How can a small protein grip a surface that mixes exposed aromatic rings with charges of both signs? This site on acylphosphatase, an enzyme that hydrolyzes acyl phosphates, presents tyrosines and a phenylalanine among basic and acidic side chains, beside a glycine-containing loop. All structures and binding effects here are computed, and none has been tested experimentally.

Target sequence: MNKELSIATAARVKVEGRVQGVGFRYFVYRFAKRNDITGWVRNLDDGSVEAHFEGPEQKIGQIIQLCHEGPVGSNVKKVSVEEKQPTHQWDEFSFRYE

Starting minibinder, 87 residues: SKKKEKAAKQLKVLEGIDESIFDEMKTKEEFMAYLNKLIEFNKDILTEKTKKEYIQNINASKTPEEMSEILKIIIKHQKKLLKKIIQ

The binder's helix 4 initially runs past the target's G21, V22, R25 and Y97, while helix 5 faces the target's Y26, Y29, K33 and F95. Substitutions are always in the binder. Each mutant is made from and compared with the template, the best design so far.

Problem. What does N57T+E69R do to the starting design?

Solution. It is predicted to bind far worse, with no reliable pose. In helix 4, N57 hydrogen-bonds to target R25 and Y97; in helix 5, E69 pairs with target K33. Threonine may be too short, and arginine may repel the lysine, but their effects cannot be separated.

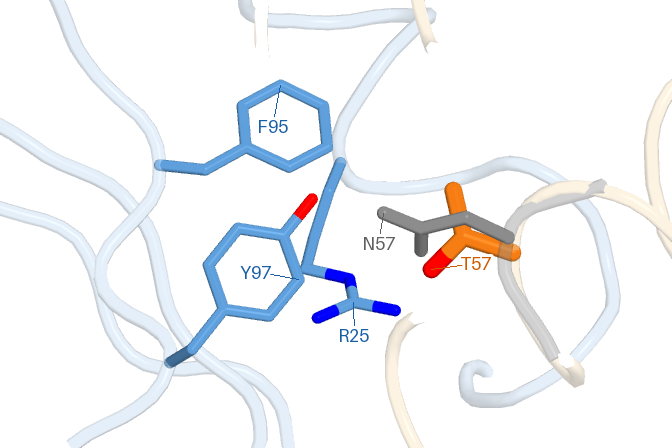
N57T overlaid on the template's pose near target R25, F95 and Y97, with the old side chain gray, the new orange and target residues blue. The close-ups each come from a single predicted structure, whose polar contacts are dashed; the description keeps to bonds found in a majority of the models.

Problem. How does K49V+E66D+E69D fare?

Solution. The predicted effect is strongly negative, and the model finds no convincing complex. Valine cannot keep K49's salt bridge to target D45. Both glutamates lie against target Y26, and aspartates, though equally charged, may lack the reach.

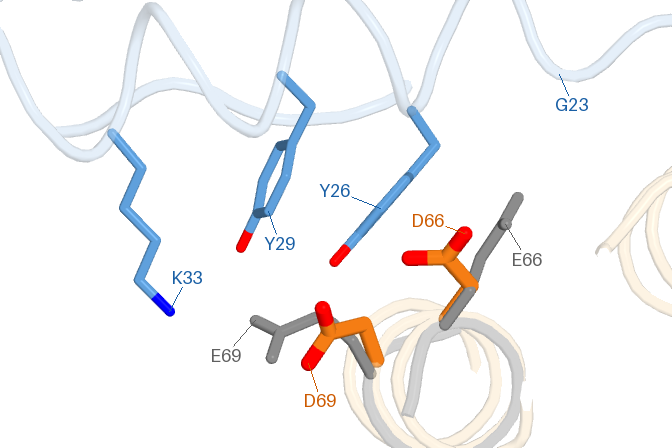
E66D and E69D overlaid on the template's pose near target G23, Y26, Y29 and K33.

Problem. What follows from E53N+E66H?

Solution. This is a much poorer predicted binder, whose placement is uncertain. Asparagine removes the charge that pairs E53 with target R25, a plausible cost, though histidine may also disturb the packing on target Y26.

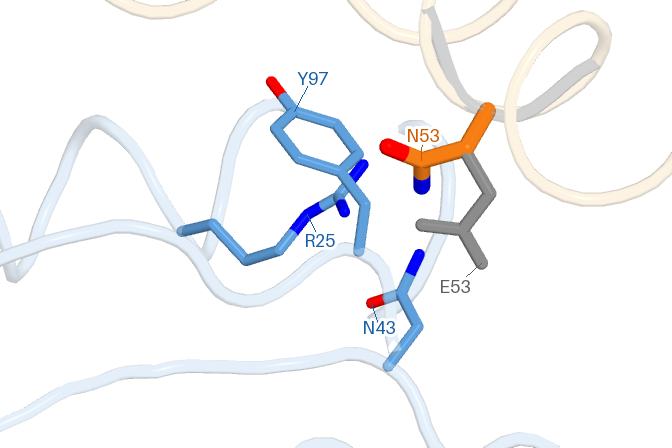
E53N overlaid on the template's pose near target R25, N43 and Y97.

Problem. What is the effect of Q56D+A60S, in helix 4?

Solution. The pair is expected to enhance affinity and becomes the template. D56 gives up the glutamine's contacts with target G21 and N43, while S60 touches target G21 but, unlike alanine, not V22. These losses leave the improvement unexplained.

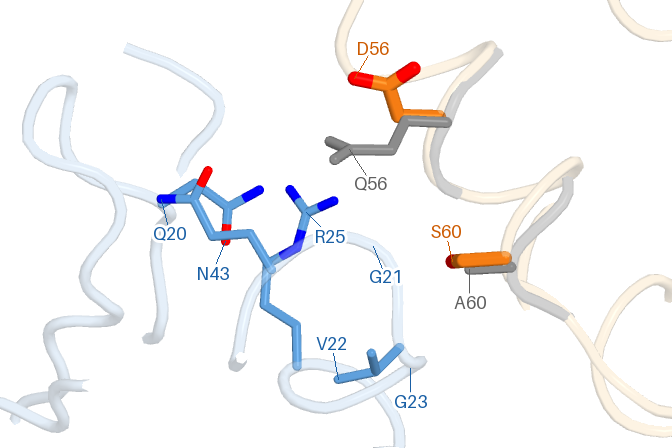
Q56D and A60S near target G21, V22, G23, R25 and N43.

Problem. How does N57D alone compare?

Solution. It is predicted to bind better and is carried forward. Aspartate keeps the hydrogen bond and packing with target Y97, loses contact with target F95, and forms a salt bridge to target R25. Since the two side chains are nearly the same shape, the added charge is the likely benefit.

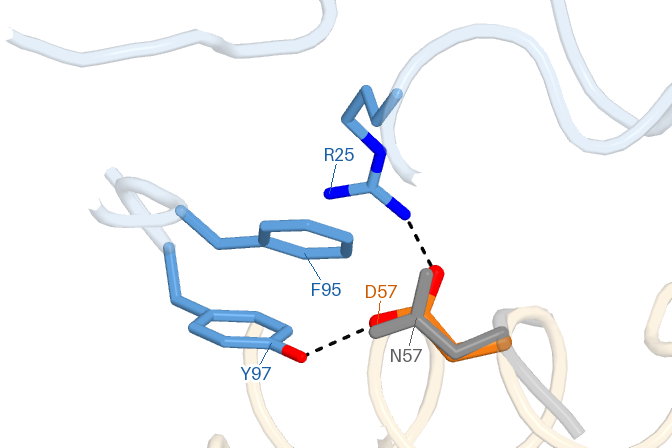
N57D near target R25, F95 and Y97.

Problem. What happens with T63S+I70M?

Solution. The predicted effect is positive, so both substitutions stay. Loop position 63 has no lasting target contact either way. In helix 5, the template's I70 touches only target F95, whereas the longer, flexible methionine also reaches Y26. That may help, although it is not tested alone and binder E69 loses its packing on target Y29.

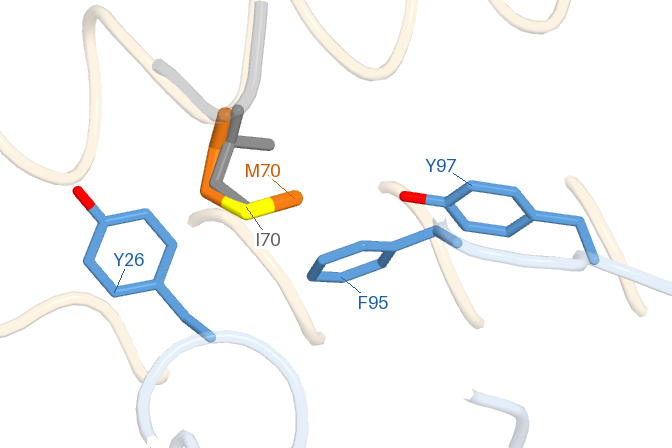
I70M near target Y26, F95 and Y97.

Problem. Where does D57G+K76E stand?

Solution. It scores far below the template in the prediction and yields no dependable pose. Glycine removes the carboxylate that engages target R25 and Y97, and tends to loosen helices. K76E replaces the salt bridge to target E92 with potential repulsion. Either could be responsible.

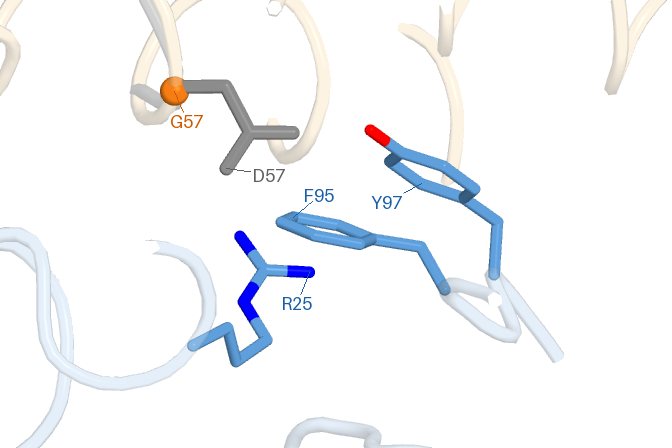
D57G overlaid on the template's pose near target R25, F95 and Y97.

Problem. What does M67F, in helix 5, do?

Solution. This mutant is predicted to bind worse. Neither residue steadily touches the target, yet binder K49 loses a hydrogen bond to the backbone of target E98. The rigid ring might alter the binder's own packing, but the contacts establish no cause.

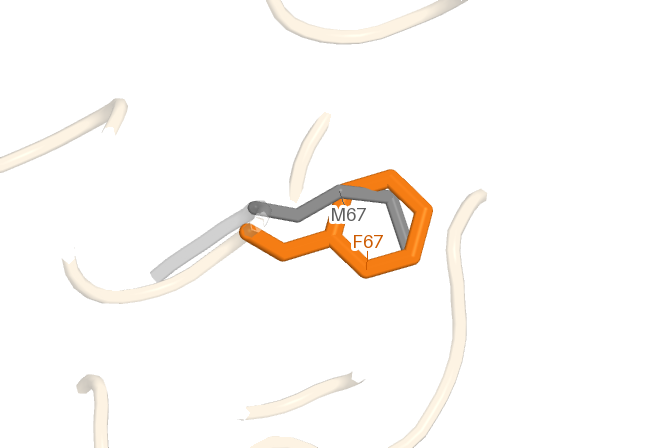
M67F, with no target residue close enough to draw.

Problem. How does E69F+K76Y perform?

Solution. It is expected to reduce affinity sharply. F69 packs against target Y26, Y29 and F95, but the salt bridges to target K33 and E92 both vanish. Binder K49 and T50 also lose contacts with the target's tail, Y97 and E98. Added aromatic contact apparently cannot cover these losses.

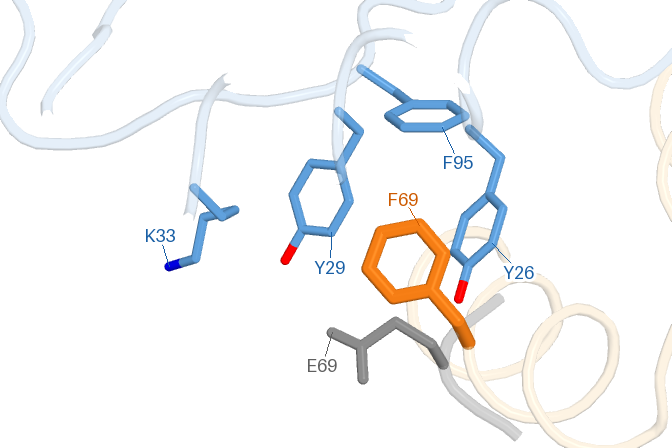
E69F near target Y26, Y29, K33 and F95.

Problem. What comes of E53F+E66R?

Solution. A far poorer predicted binder results. F53 lies against target N43 and Y97 but cannot pair with R25, while R66 still touches target Y26. Binder S60 and K62 lose hold of target V22. As with E53N, the missing charge is a suspect, but position 66 again changes too.

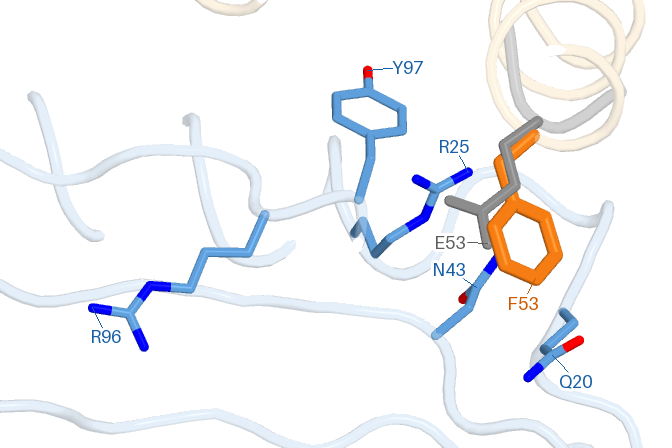
E53F near target Q20, R25, N43, R96 and Y97.

Problem. What is the effect of I73T, in helix 5?

Solution. The predicted effect is strongly negative. Isoleucine spans target Y29 and F95; the smaller, polar threonine reaches only F95, and binder contacts with the target's tail are lost as well. This single substitution suggests that nonpolar filling between the two rings helps seat the whole binder.

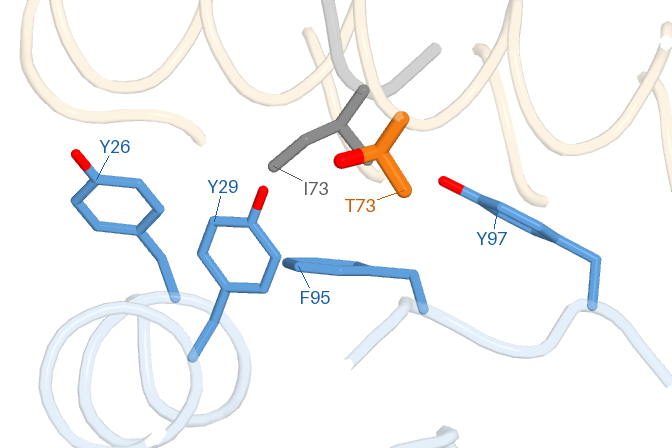
I73T near target Y26, Y29, F95 and Y97.

Problem. How does T50R+K62V compare?

Solution. It is predicted to bind much worse. In helix 4, R50 keeps threonine's contacts with target Y97 and adds a salt bridge to target E98. However, V62 loses the lysine's hydrogen bond to the backbone of target V22, and binder K49 loses its own to target E98. A new salt bridge does not guarantee a net gain.

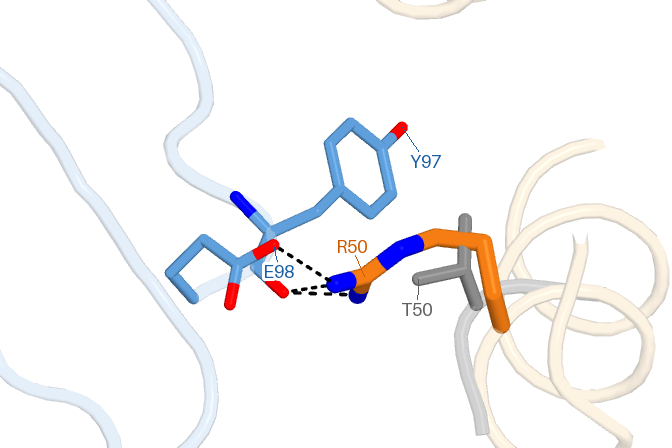
T50R near target Y97 and E98.

Problem. What does E69L+I73Y bring?

Solution. Expected affinity falls steeply. L69 packs on target Y26 and Y29 but forfeits the K33 salt bridge. Y73 adds contact with target S94, while binder T50 leaves target Y97 and binder M70 leaves target Y26. The larger ring may shift how the helices sit.

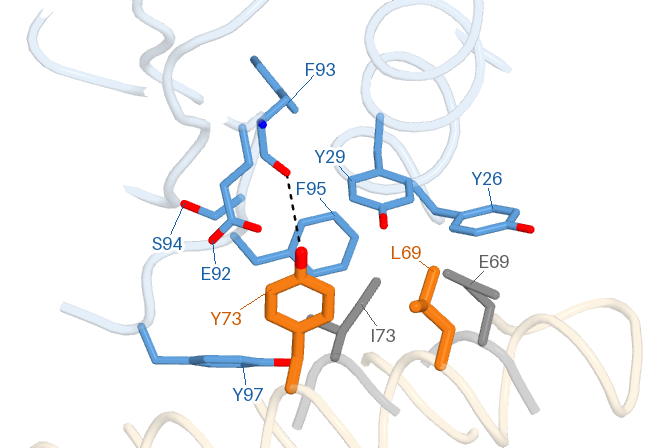
E69L and I73Y near target Y26, Y29, E92, S94, F95 and Y97.

Problem. What happens with D57H?

Solution. It scores below the template in predicted binding. Histidine keeps the hydrogen bond to target Y97 and packs on target F95, but loses the salt bridge to R25. Binder D56 takes up that arginine, apparently without fully compensating. Like N57D, this points to the value of negative charge at 57.

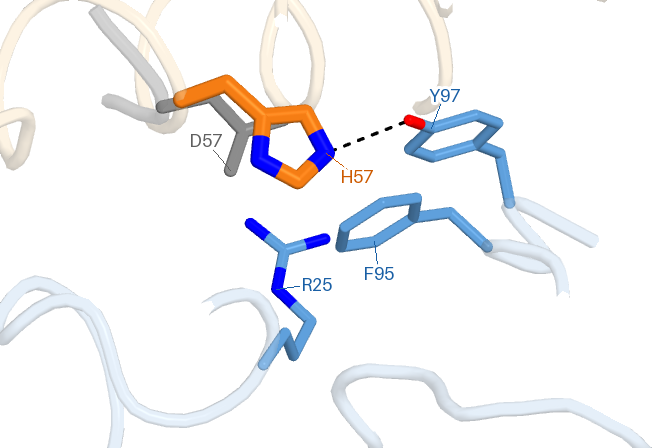
D57H near target R25, F95 and Y97.

Problem. How does E53D+D57K+I73L fare?

Solution. This is a far poorer predicted binder, with no trustworthy pose. Of the two acids paired with target R25, one is shortened and the other becomes a potentially repulsive lysine. Leucine also changes the shape presented to target Y29 and F95, though its share is unknown.

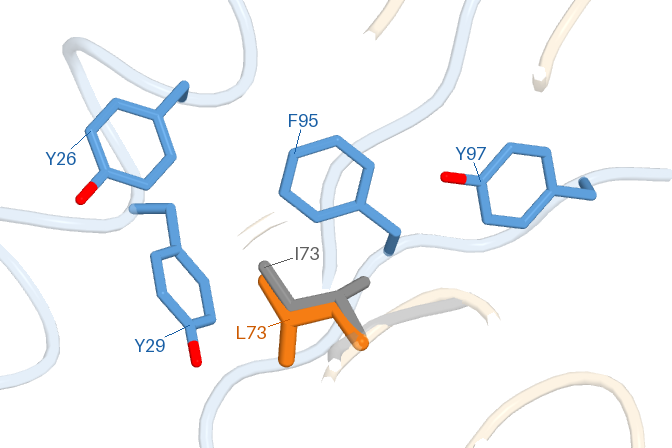
I73L overlaid on the template's pose near target Y26, Y29, F95 and Y97.

Problem. What follows from T50I+D57W?

Solution. The predicted effect is severely negative, and the docking is unresolved. Both template residues hydrogen-bond to target Y97, T50 to its backbone. Isoleucine lacks a hydroxyl, while tryptophan removes the charge facing target R25 and may crowd the site.

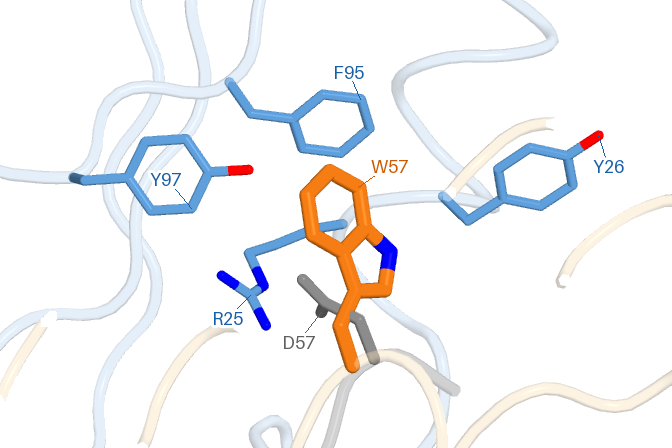
D57W overlaid on the template's pose near target R25, Y26, F95 and Y97.

Problem. Where does E66M+I73W stand?

Solution. It is expected to reduce affinity greatly. M66 still touches target Y26, and W73 hydrogen-bonds to target Y29 and spreads across E92 through F95. Yet binder T50 parts from target Y97, as it does with threonine or tyrosine at 73. Fit there may matter more than contact area, though E66M could contribute.

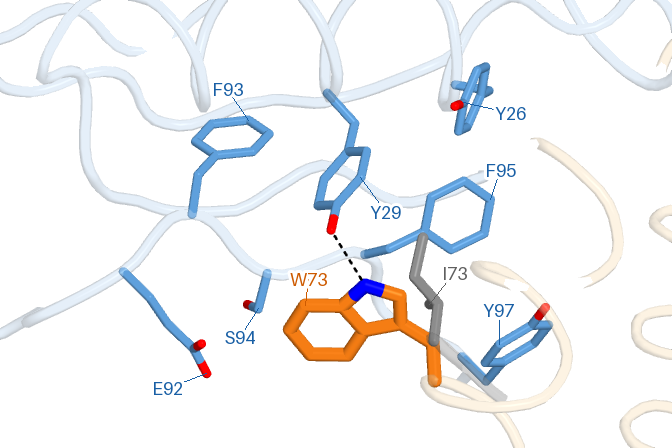
I73W near target Y26, Y29, E92, F93, S94, F95 and Y97.

Problem. What does F41M+S61L+S68T do?

Solution. It is predicted to bind better and becomes the template. Positions 41, in helix 3, and 68, in helix 5, make no steady target contact. Loop residue L61 newly packs on target Y26, a natural pairing of leucine with a ring and a plausible, unproven source of the gain. Binder E69 regains target Y29, while binder M70 loses target Y26 and binder K62 its backbone hydrogen bond.

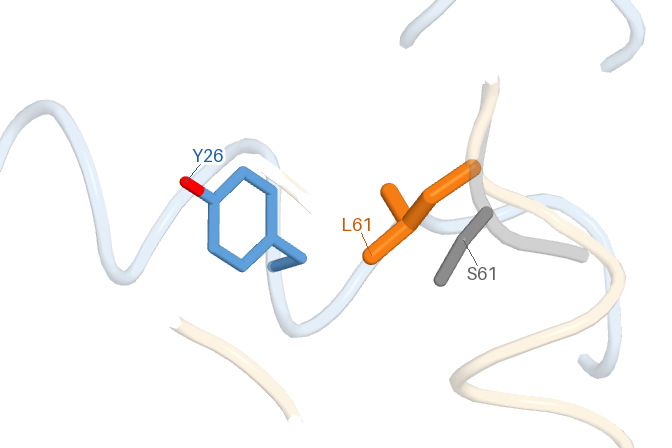
S61L beside target Y26.

Problem. What is the effect of K49Q, in helix 4?

Solution. Predicted binding is essentially unchanged, and the template stays. Glutamine loses the salt bridge to target D45 and makes no lasting replacement contact, so that pairing seems to contribute little.

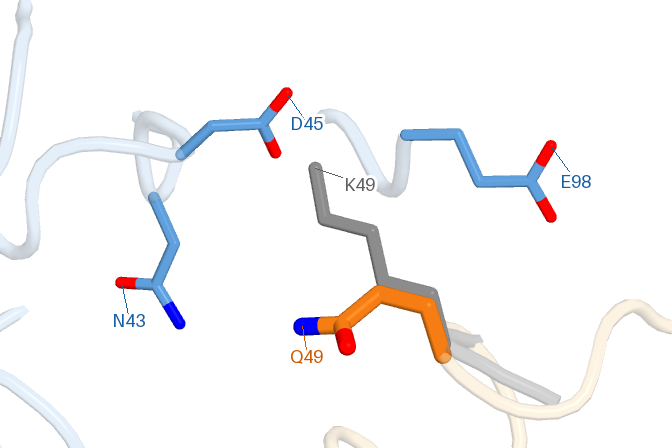
K49Q near target N43, D45 and E98.

The best design carries F41M+Q56D+N57D+A60S+S61L+T63S+S68T+I70M. It is predicted to bind far better than the starting design, with a confidently modeled interface.

Final sequence: SKKKEKAAKQLKVLEGIDESIFDEMKTKEEFMAYLNKLIEMNKDILTEKTKKEYIDDINSLKSPEEMTEMLKIIIKHQKKLLKKIIQ

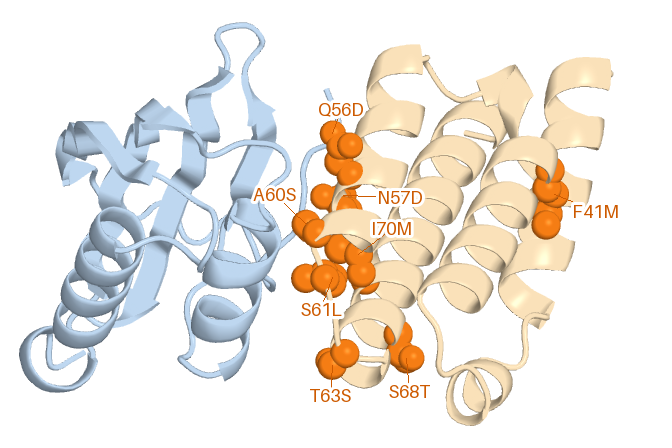
The final complex, with the target pale blue, the binder pale orange and substituted side chains as orange spheres.

The predictions favor a binder with nonpolar packing against the target's rings and matched charges around them. Target R25 is best served by acids at binder 53 and 57, with the clearest evidence for D57, which also hydrogen-bonds to target Y97. Binder T50, Y54 and H77 pack on that same tyrosine. Binder 73 suits a medium, branched hydrophobe, isoleucine, between target Y29 and F95. Nearby, M70 covers target F95, L61 covers target Y26, and the small S60 meets the target's V22 and G23, although each arrives with other substitutions.

At the edges, the favored design keeps E66 against target Y26 and pairs binder E65, E69 and K76 with target R30, K33 and E92, respectively; the K49 salt bridge appears dispensable. The predictions argue against removing or reversing the charges facing target R25, trading the E69 and K76 salt bridges for aromatic bulk, placing threonine or a large ring at 73, or introducing phenylalanine at 67.